# A helical minibinder against a Bacteroidota thioesterase

The starting design is an 86-residue minibinder that meets its target, a thioesterase family protein from Bacteroidota, mainly through helices 3 and 4.

Target sequence: MNKFQLKIKPKASDFDAMDHINNVVYLQWVQDVAEAHWKHISGENDDQINLWVALRHEIDYKKEIKPDEKIVAETWVNSMEGVRSERMTRIFNPETDQTKAEARTFWCLLDAKSKRPKRIPEEMKRRYGTI

Starting binder: SKKEKEIVLKDMLMAVIVLRDAFKKGASKERIEMLQTLFDFASKEVKKEVGYDFKEVYDEGRAEGLSNVEVLTILKVVAKQFLSEL

Folding the sequences together gives this model.
């Protein structure tokens, strides 16, 4: 499994009046780290021929994030079978190793031009480290 | 025409949304069959005007092991993308 990390800098606007991170912000971070990971492994033309569609997000909120806390999103693809992938994400404090949230996201690969599901190429599986 | 494409794609998007919602909520077999009929009709109209076959892609996705909700999630994105390209 090829893990990818993205440093997260919570903005003041990400907190509600109770100094809690709004739940939708966690989803945004899950999507941000997935996109960054795709950009990291993809080649120049991959966005012209590949489109990833999120099928479902499952997010567990573990511990609250304090305003001054350092946060990292770590993600990896756990499996790729047929047209579908399973991505895992952990949002945590890198200084304490305390998990703040965990997510599982299912994605489907489409051909960007035909807009049809397509089977995930073996080269893409190698780039993500699932084979 | 561009106007005709917009009409059939909006109808298709609605058919996708309501059928997906029905599966998510565990709607009755009779409700699902009625909404499937609407989906099939909307798909035929889109195929005439746009050339894309929503029903065919639905069946292909199901054959690849995607659930009803999963394939309809994909088709919602596809319908929206066609509308944005008009």
């Amino acid at each position: 499994m090829n893990k990818f990390q993205l440093k997260i800098k919570p903005k003041a606007s990400d907190f509600d009046a109770m100094d809690h991170i709004n739940n939708v912000v966690y989803l945004q971070w899950v999507q941000d780290v997935a996109e960054a990971h795709w950009k990291h492994i993809s080649g120049e033309n991959d966005d012209q021929i590949n489109l990833w569609v999120a099928l479902r997000h499952e997010i567990d909120y573990k511990k609250e994030i304090k305003p001054d806390e350092k946060i990292v999103a770590e993600t990896w693809v756990n499996s790729m079978e047929g047209v579908r992938s399973e991505r895992m994400t952990r949002i945590f404090n890198p200084e304490t190793d305390q998990t703040k949230a965990e997510a599982r996201t299912f994605w489907c690969l489409l051909d960007a031009k035909s807009k049809r599901p397509k089977r995930i190429p073996e080269e893409m599986k190698r780039r993500y480290g699932t084979i | 025409s561009k106007k005709e494409k917009e009409i059939v794609l909006k109808d298709m998007l609605m058919a996708v949304i309501v059928l997906r919602d029905a599966f998510k909520k565990g709607a009755s077999k009779e409700r699902i069959e009625m909404l499937q009929t609407l989906f099939d009709f909307a798909s035929k109209e889109v195929k005439k005007e746009v050339g894309y076959d929503f029903k065919e892609v639905y069946d292909e996705g199901r054959a690849e092991g995607l659930s009803n909700v999963e394939v309809l999630t994909i088709l919602k994105v596809v319908a929206k993308q066609f509308l944005s390209e008009l």

Helix 4 lies against the target's strand residues Val53, Leu55, Cys108 and Leu110. Binder glutamates form salt bridges with the target's Arg84, Lys115, Arg116 and Arg119. All structures and binding effects here are computed estimates, which only experiments could confirm.

Every change is to the binder, and each variant is compared with its parent, the best design so far.

## 1. Positions 35 and 81

Q: What follows from changing leucine 35 to isoleucine and glutamine 81 to glutamate?

A: Predicted binding is about the same, so the parent stays. Position 35, in helix 2, has no steady target contact either way. In helix 4, Gln81 only grazes the target's Leu51 and Lys115, and Glu81 grazes Lys115 without forming a salt bridge.

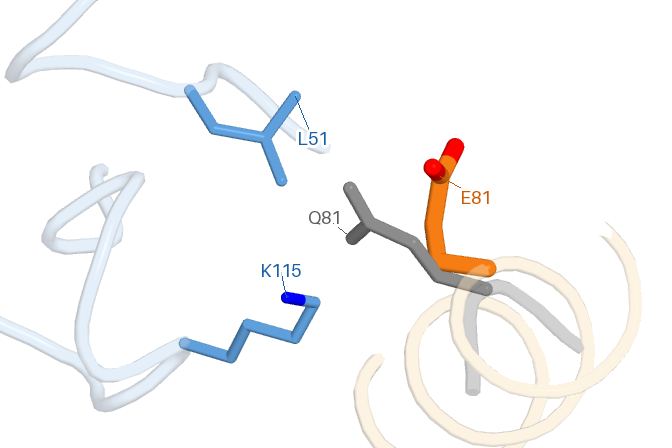
Glutamine 81 (old, gray) to glutamate (new, orange), with the target's Leu51 and Lys115 in blue. Here and below, any dashes link polar atoms that lie close in one sampled model; the discussion ignores those that don't recur across predictions.

## 2. Positions 57, 80 and 85

Q: How does the binder fare with valine 57 to threonine, lysine 80 to glutamate and glutamate 85 to glutamine?

A: The set is predicted to be harmless, but brings no gain and is dropped. Thr57, in helix 3, loosens valine's packing on the target's Arg116 and Pro117, while binder Glu56 gains packing on Arg116. Position 80 makes no steady contact. Gln85 loses the salt bridge to the target's Lys115, which therefore looks dispensable.

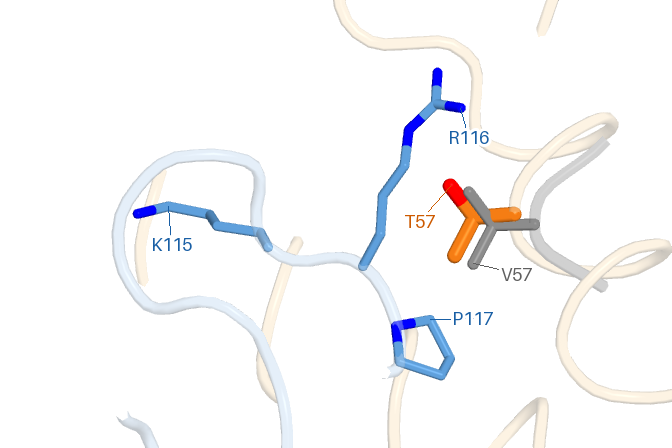
Valine 57 to threonine, with the target's Lys115, Arg116 and Pro117.

## 3. Positions 77 and 84

Q: What if helix 4 takes valine 77 to glutamate and serine 84 to glutamate?

A: Predicted affinity decreases sharply. Glu77 still rests on the target's Val53, and binder position 84 remains out of steady contact. The likely cost is pressing a charge, which prefers water, against a hydrophobic side chain.

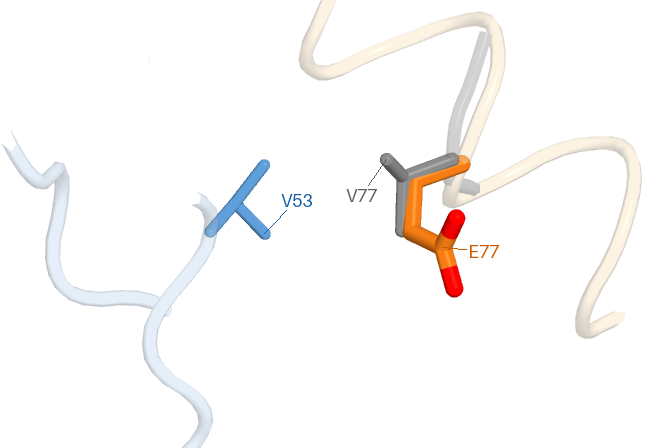
Valine 77 to glutamate, with the target's Val53.

## 4. Positions 56, 64 and 82

Q: What comes of glutamate 56 to methionine, glutamate 64 to proline and phenylalanine 82 to leucine?

A: The modelled interaction gets much weaker. The binder shifts, and all three positions lose their target contacts: Glu56's salt bridge to Arg116, Glu64's hold on Val83 and Arg119, and Phe82's packing on Lys115. Proline may also disturb helix 3.

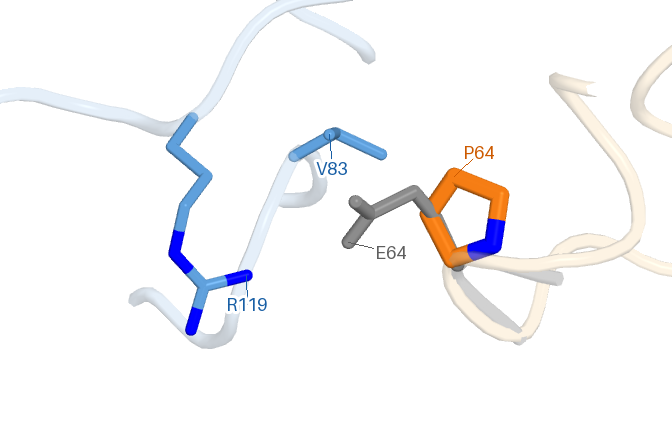
Glutamate 64 to proline, with the target's Val83 and Arg119.

## 5. Positions 64, 73 and 82

Q: And glutamate 64 to proline with threonine 73 to valine and phenylalanine 82 to asparagine?

A: This variant is far less likely to bind, by the model. Val73 settles onto the target's Leu55, which threonine only brushed. However, Pro64 cannot pair with the target's Arg119, and both Asn82 and the binder's Glu85 let go of its Lys115. These losses probably outweigh the added packing.

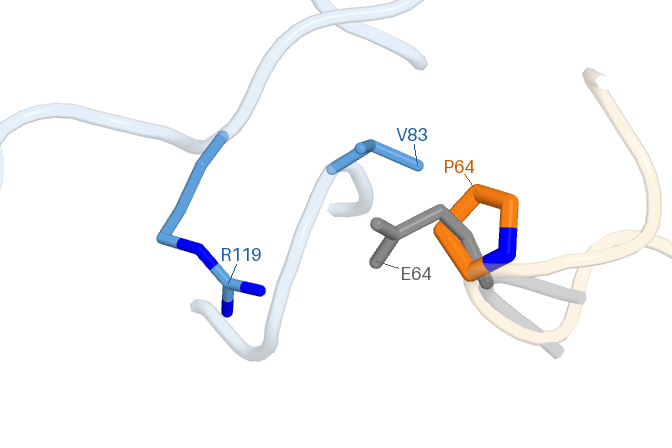
Glutamate 64 to proline, beside the target's Val83 and Arg119.

## 6. Positions 52, 64 and 82

Q: What is the effect of tyrosine 52 to glutamate, glutamate 64 to glutamine and phenylalanine 82 to tyrosine?

A: Predicted binding is much weaker. Loop residue Tyr52 packs on the target's Lys115 and hydrogen-bonds to its backbone; glutamate trades both for a salt bridge to neighbouring Arg116. Tyr82 also leaves Lys115, suggesting that this lysine's aromatic cover matters. Neutral Gln64 keeps the target's Val83 but loses its Arg119.

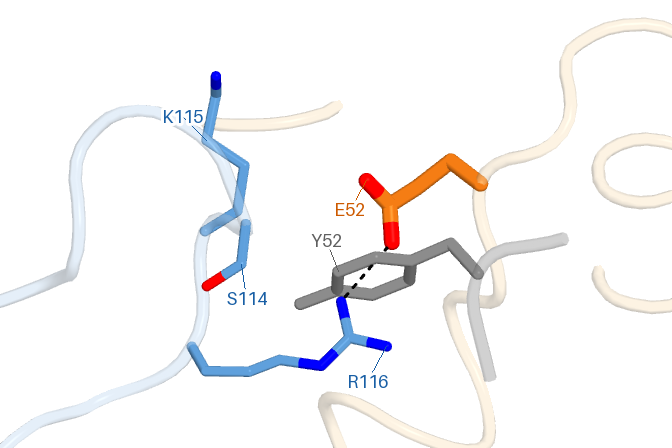
Tyrosine 52 to glutamate, with the target's Ser114, Lys115 and Arg116.

## 7. Positions 60 and 73

Q: How do glutamate 60 to aspartate and threonine 73 to leucine compare with the parent?

A: Predicted affinity holds about steady, and the parent is retained. Asp60, in helix 3, is shorter but still forms the salt bridge to the target's Arg116. Leu73 adds packing on the target's Leu55 without evident benefit.

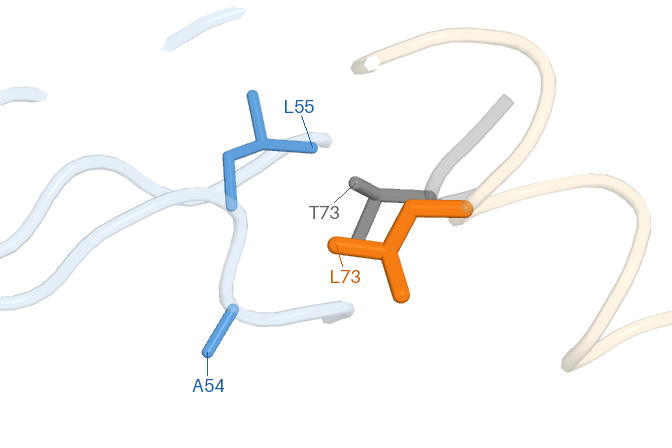
Threonine 73 to leucine, with the target's Ala54 and Leu55.

## 8. Positions 64, 66 and 73

Q: What happens with glutamate 64 to isoleucine, leucine 66 to glutamate and threonine 73 to valine?

A: The combination is predicted to be very harmful, and the binder cannot be placed reliably. In the parent, Glu64 pairs with the target's Arg119, and loop residue Leu66 lies on its Val83 and Arg84. Removing that acid while putting a charge beside Val83 plausibly spoils the fit.

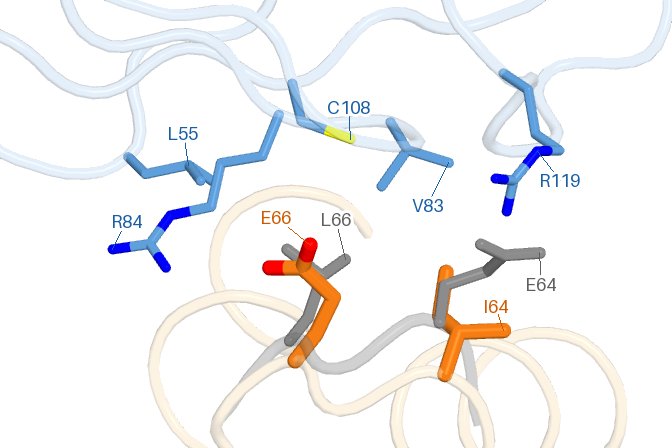
Leucine 66 to glutamate and glutamate 64 to isoleucine, overlaid on the parent's pose near the target's Val83, Arg84 and Arg119.

## 9. Positions 74 and 81

Q: Where do isoleucine 74 to valine and glutamine 81 to isoleucine lead?

A: The modelled interaction gets stronger, and this variant becomes the parent. The smaller Val74 keeps the target's Cys108 and Leu110 but gives up its Leu55. Ile81 packs on the target's Lys115, whose long carbon chain suits a hydrophobic partner. Either change, or both, could explain the gain.

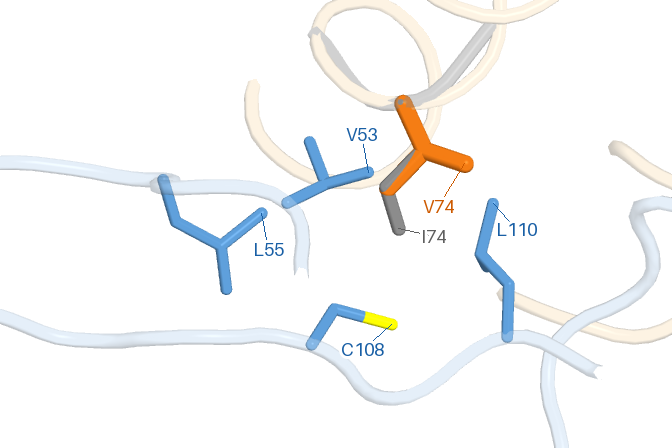
Isoleucine 74 to valine, with the target's Val53, Leu55, Cys108 and Leu110.

## 10. Positions 56, 70 and 82

Q: What about glutamate 56 to asparagine, glutamate 70 to aspartate and phenylalanine 82 to tryptophan?

A: Predicted affinity decreases. Asn56 reduces the salt bridge with the target's Arg116 to a hydrogen bond. Asp70, in helix 4, keeps the target's Leu55 but no longer pairs with its Arg84. Trp82 still covers the target's Lys115, so the lost charge pairs are the likelier cause.

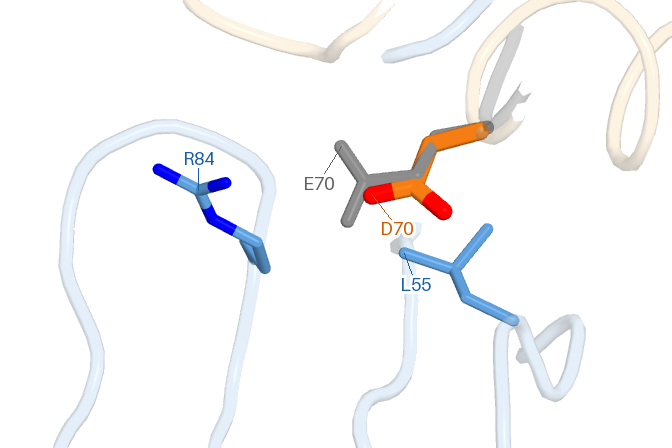
Glutamate 70 to aspartate, with the target's Leu55 and Arg84.

## 11. Positions 66, 70 and 81

Q: What results from leucine 66 to phenylalanine, glutamate 70 to serine and isoleucine 81 to phenylalanine?

A: By the model, the variant is about as likely to bind, and the parent stands. The binder adopts a different pose, with these positions no longer touching the target's Val83, Leu55, Arg84 or Lys115. Those losses do not explain the tie, which says little about the original pose.

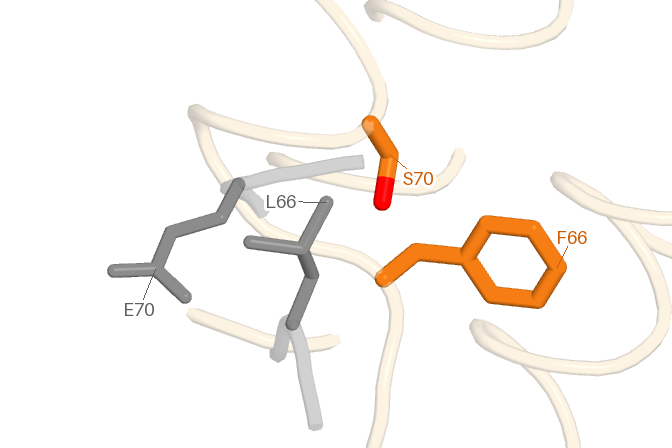
Leucine 66 to phenylalanine and glutamate 70 to serine, with the parent overlaid on the new pose and no target residue near enough to draw.

## 12. Positions 60, 77 and 82

Q: How does the design respond to glutamate 60 to glutamine, valine 77 to alanine and phenylalanine 82 to valine?

A: Predicted binding is weaker. Gln60 exchanges the salt bridge to the target's Arg116 for a hydrogen bond to the backbone of its Pro117. Ala77 still touches the target's Val53, though with less surface to offer, and Val82 loses its Lys115. All three may contribute.

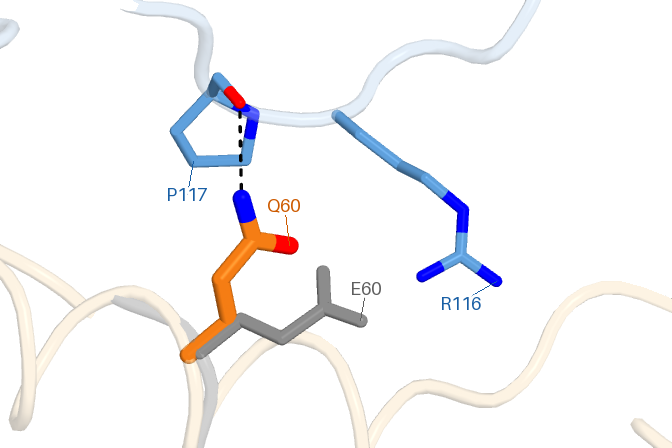
Glutamate 60 to glutamine, with the target's Arg116 and Pro117.

## 13. Positions 5, 56 and 71

Q: What do lysine 5 to glutamine, glutamate 56 to aspartate and valine 71 to alanine bring?

A: They are predicted to be helpful and are carried forward. Asp56 preserves the salt bridge to the target's Arg116, while positions 5 (helix 1) and 71 (helix 4) have no steady target contact before or after. The contacts leave this gain unexplained.

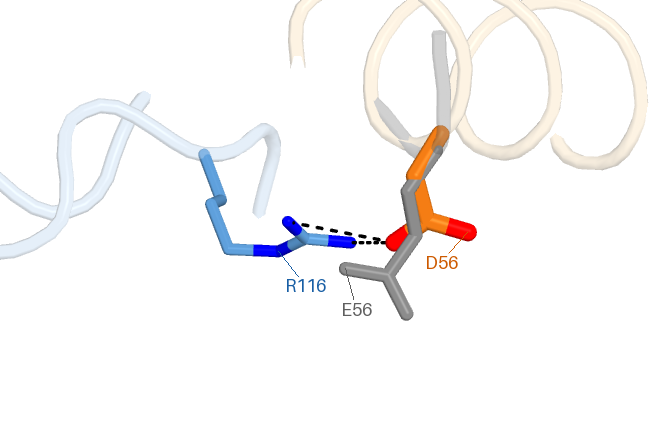
Glutamate 56 to aspartate, with the target's Arg116.

## 14. Positions 60, 74 and 77

Q: What follows glutamate 60 to arginine, valine 74 to isoleucine and valine 77 to leucine?

A: Predicted affinity decreases steeply. Arg60 puts a positive charge beside the target's Arg116, probably turning attraction into repulsion. Ile74 regains the target's Leu55 and Leu77 stays on its Val53, but the pose shifts and binder Leu66 leaves the target's Arg84. Added bulk may share the blame.

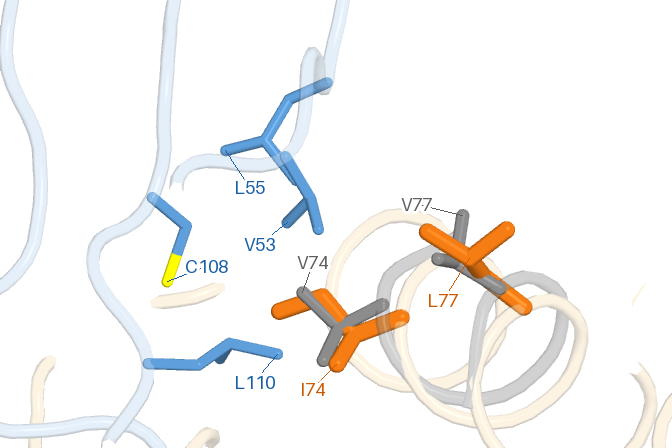
Valine 74 to isoleucine and valine 77 to leucine, with the target's Val53, Leu55, Cys108 and Leu110.

## 15. Positions 41, 56 and 57

Q: How do phenylalanine 41 to glutamate, aspartate 56 to glutamate and valine 57 to threonine fare?

A: Predicted binding is stronger, making this the new parent. Glu56 maintains the salt bridge to the target's Arg116, and Thr57 packs on that arginine but loses its neighbour Pro117. Position 41, in helix 2, makes no steady contact. Extra negative charge may suit this basic site, though the contacts show no clear cause.

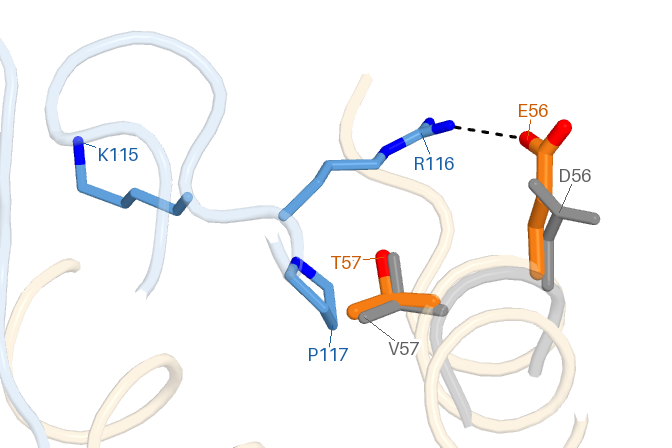
Valine 57 to threonine and aspartate 56 to glutamate, with the target's Lys115, Arg116 and Pro117.

## 16. Positions 53, 56 and 66

Q: What is the outcome of aspartate 53 to alanine, glutamate 56 to lysine and leucine 66 to asparagine?

A: The modelled interaction gets far weaker, with no dependable pose. In the parent, loop residue Asp53 skims the target's Arg116 and Glu56 pairs with it, so losing both acids and adding lysine probably repels it. Polar Asn66 is also a poor substitute for leucine against the target's Val83.

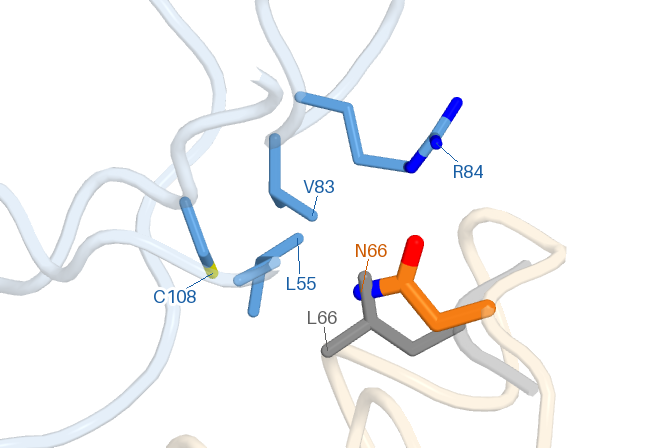
Leucine 66 to asparagine, overlaid on the parent's pose near the target's Val83 and Arg84.

## The best design and what the target wants

Variant 15 is the best overall, with a confidently modelled interface and much stronger predicted binding than the start. It carries Gln5, Glu41, Thr57, Ala71, Val74 and Ile81, with position 56 back at glutamate.

Final binder: SKKEQEIVLKDMLMAVIVLRDAFKKGASKERIEMLQTLFDEASKEVKKEVGYDFKETYDEGRAEGLSNVEALTVLKVVAKIFLSEL

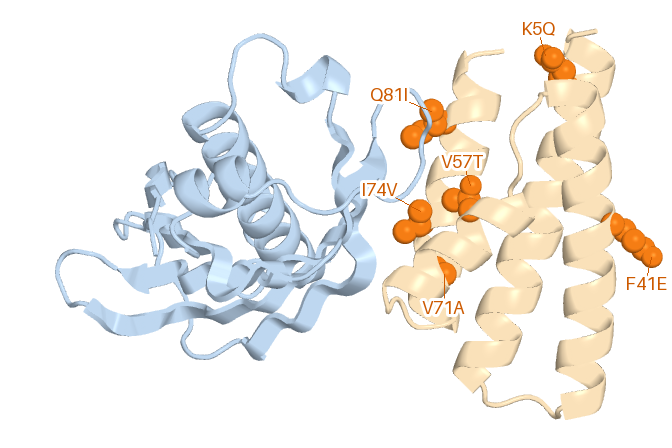
The final complex, with the target pale blue, the binder pale orange and side chains that differ from the start as orange spheres.

Because changes always come in groups, preferences at single positions are inferences. The predictions favor acids facing the target's arginines: glutamate or aspartate at binder positions 56 and 60 for Arg116, Glu64 for Arg119 and, less certainly, Glu70 for Arg84. They also favor modest hydrophobic side chains, with the binder's Leu66 on the target's Val83, Val74 on Cys108 and Leu110, and Val77 on Val53. The target's Lys115 appears to want packing more than a salt bridge, supplied by the binder's Tyr52, Val78, Ile81 and Phe82.

The predictions argue against positive charges near the target's Arg116, charged or polar replacements for the binder's Leu66 and Val77, and giving up its Glu64 or Phe82, since every variant that replaces either has weaker predicted binding.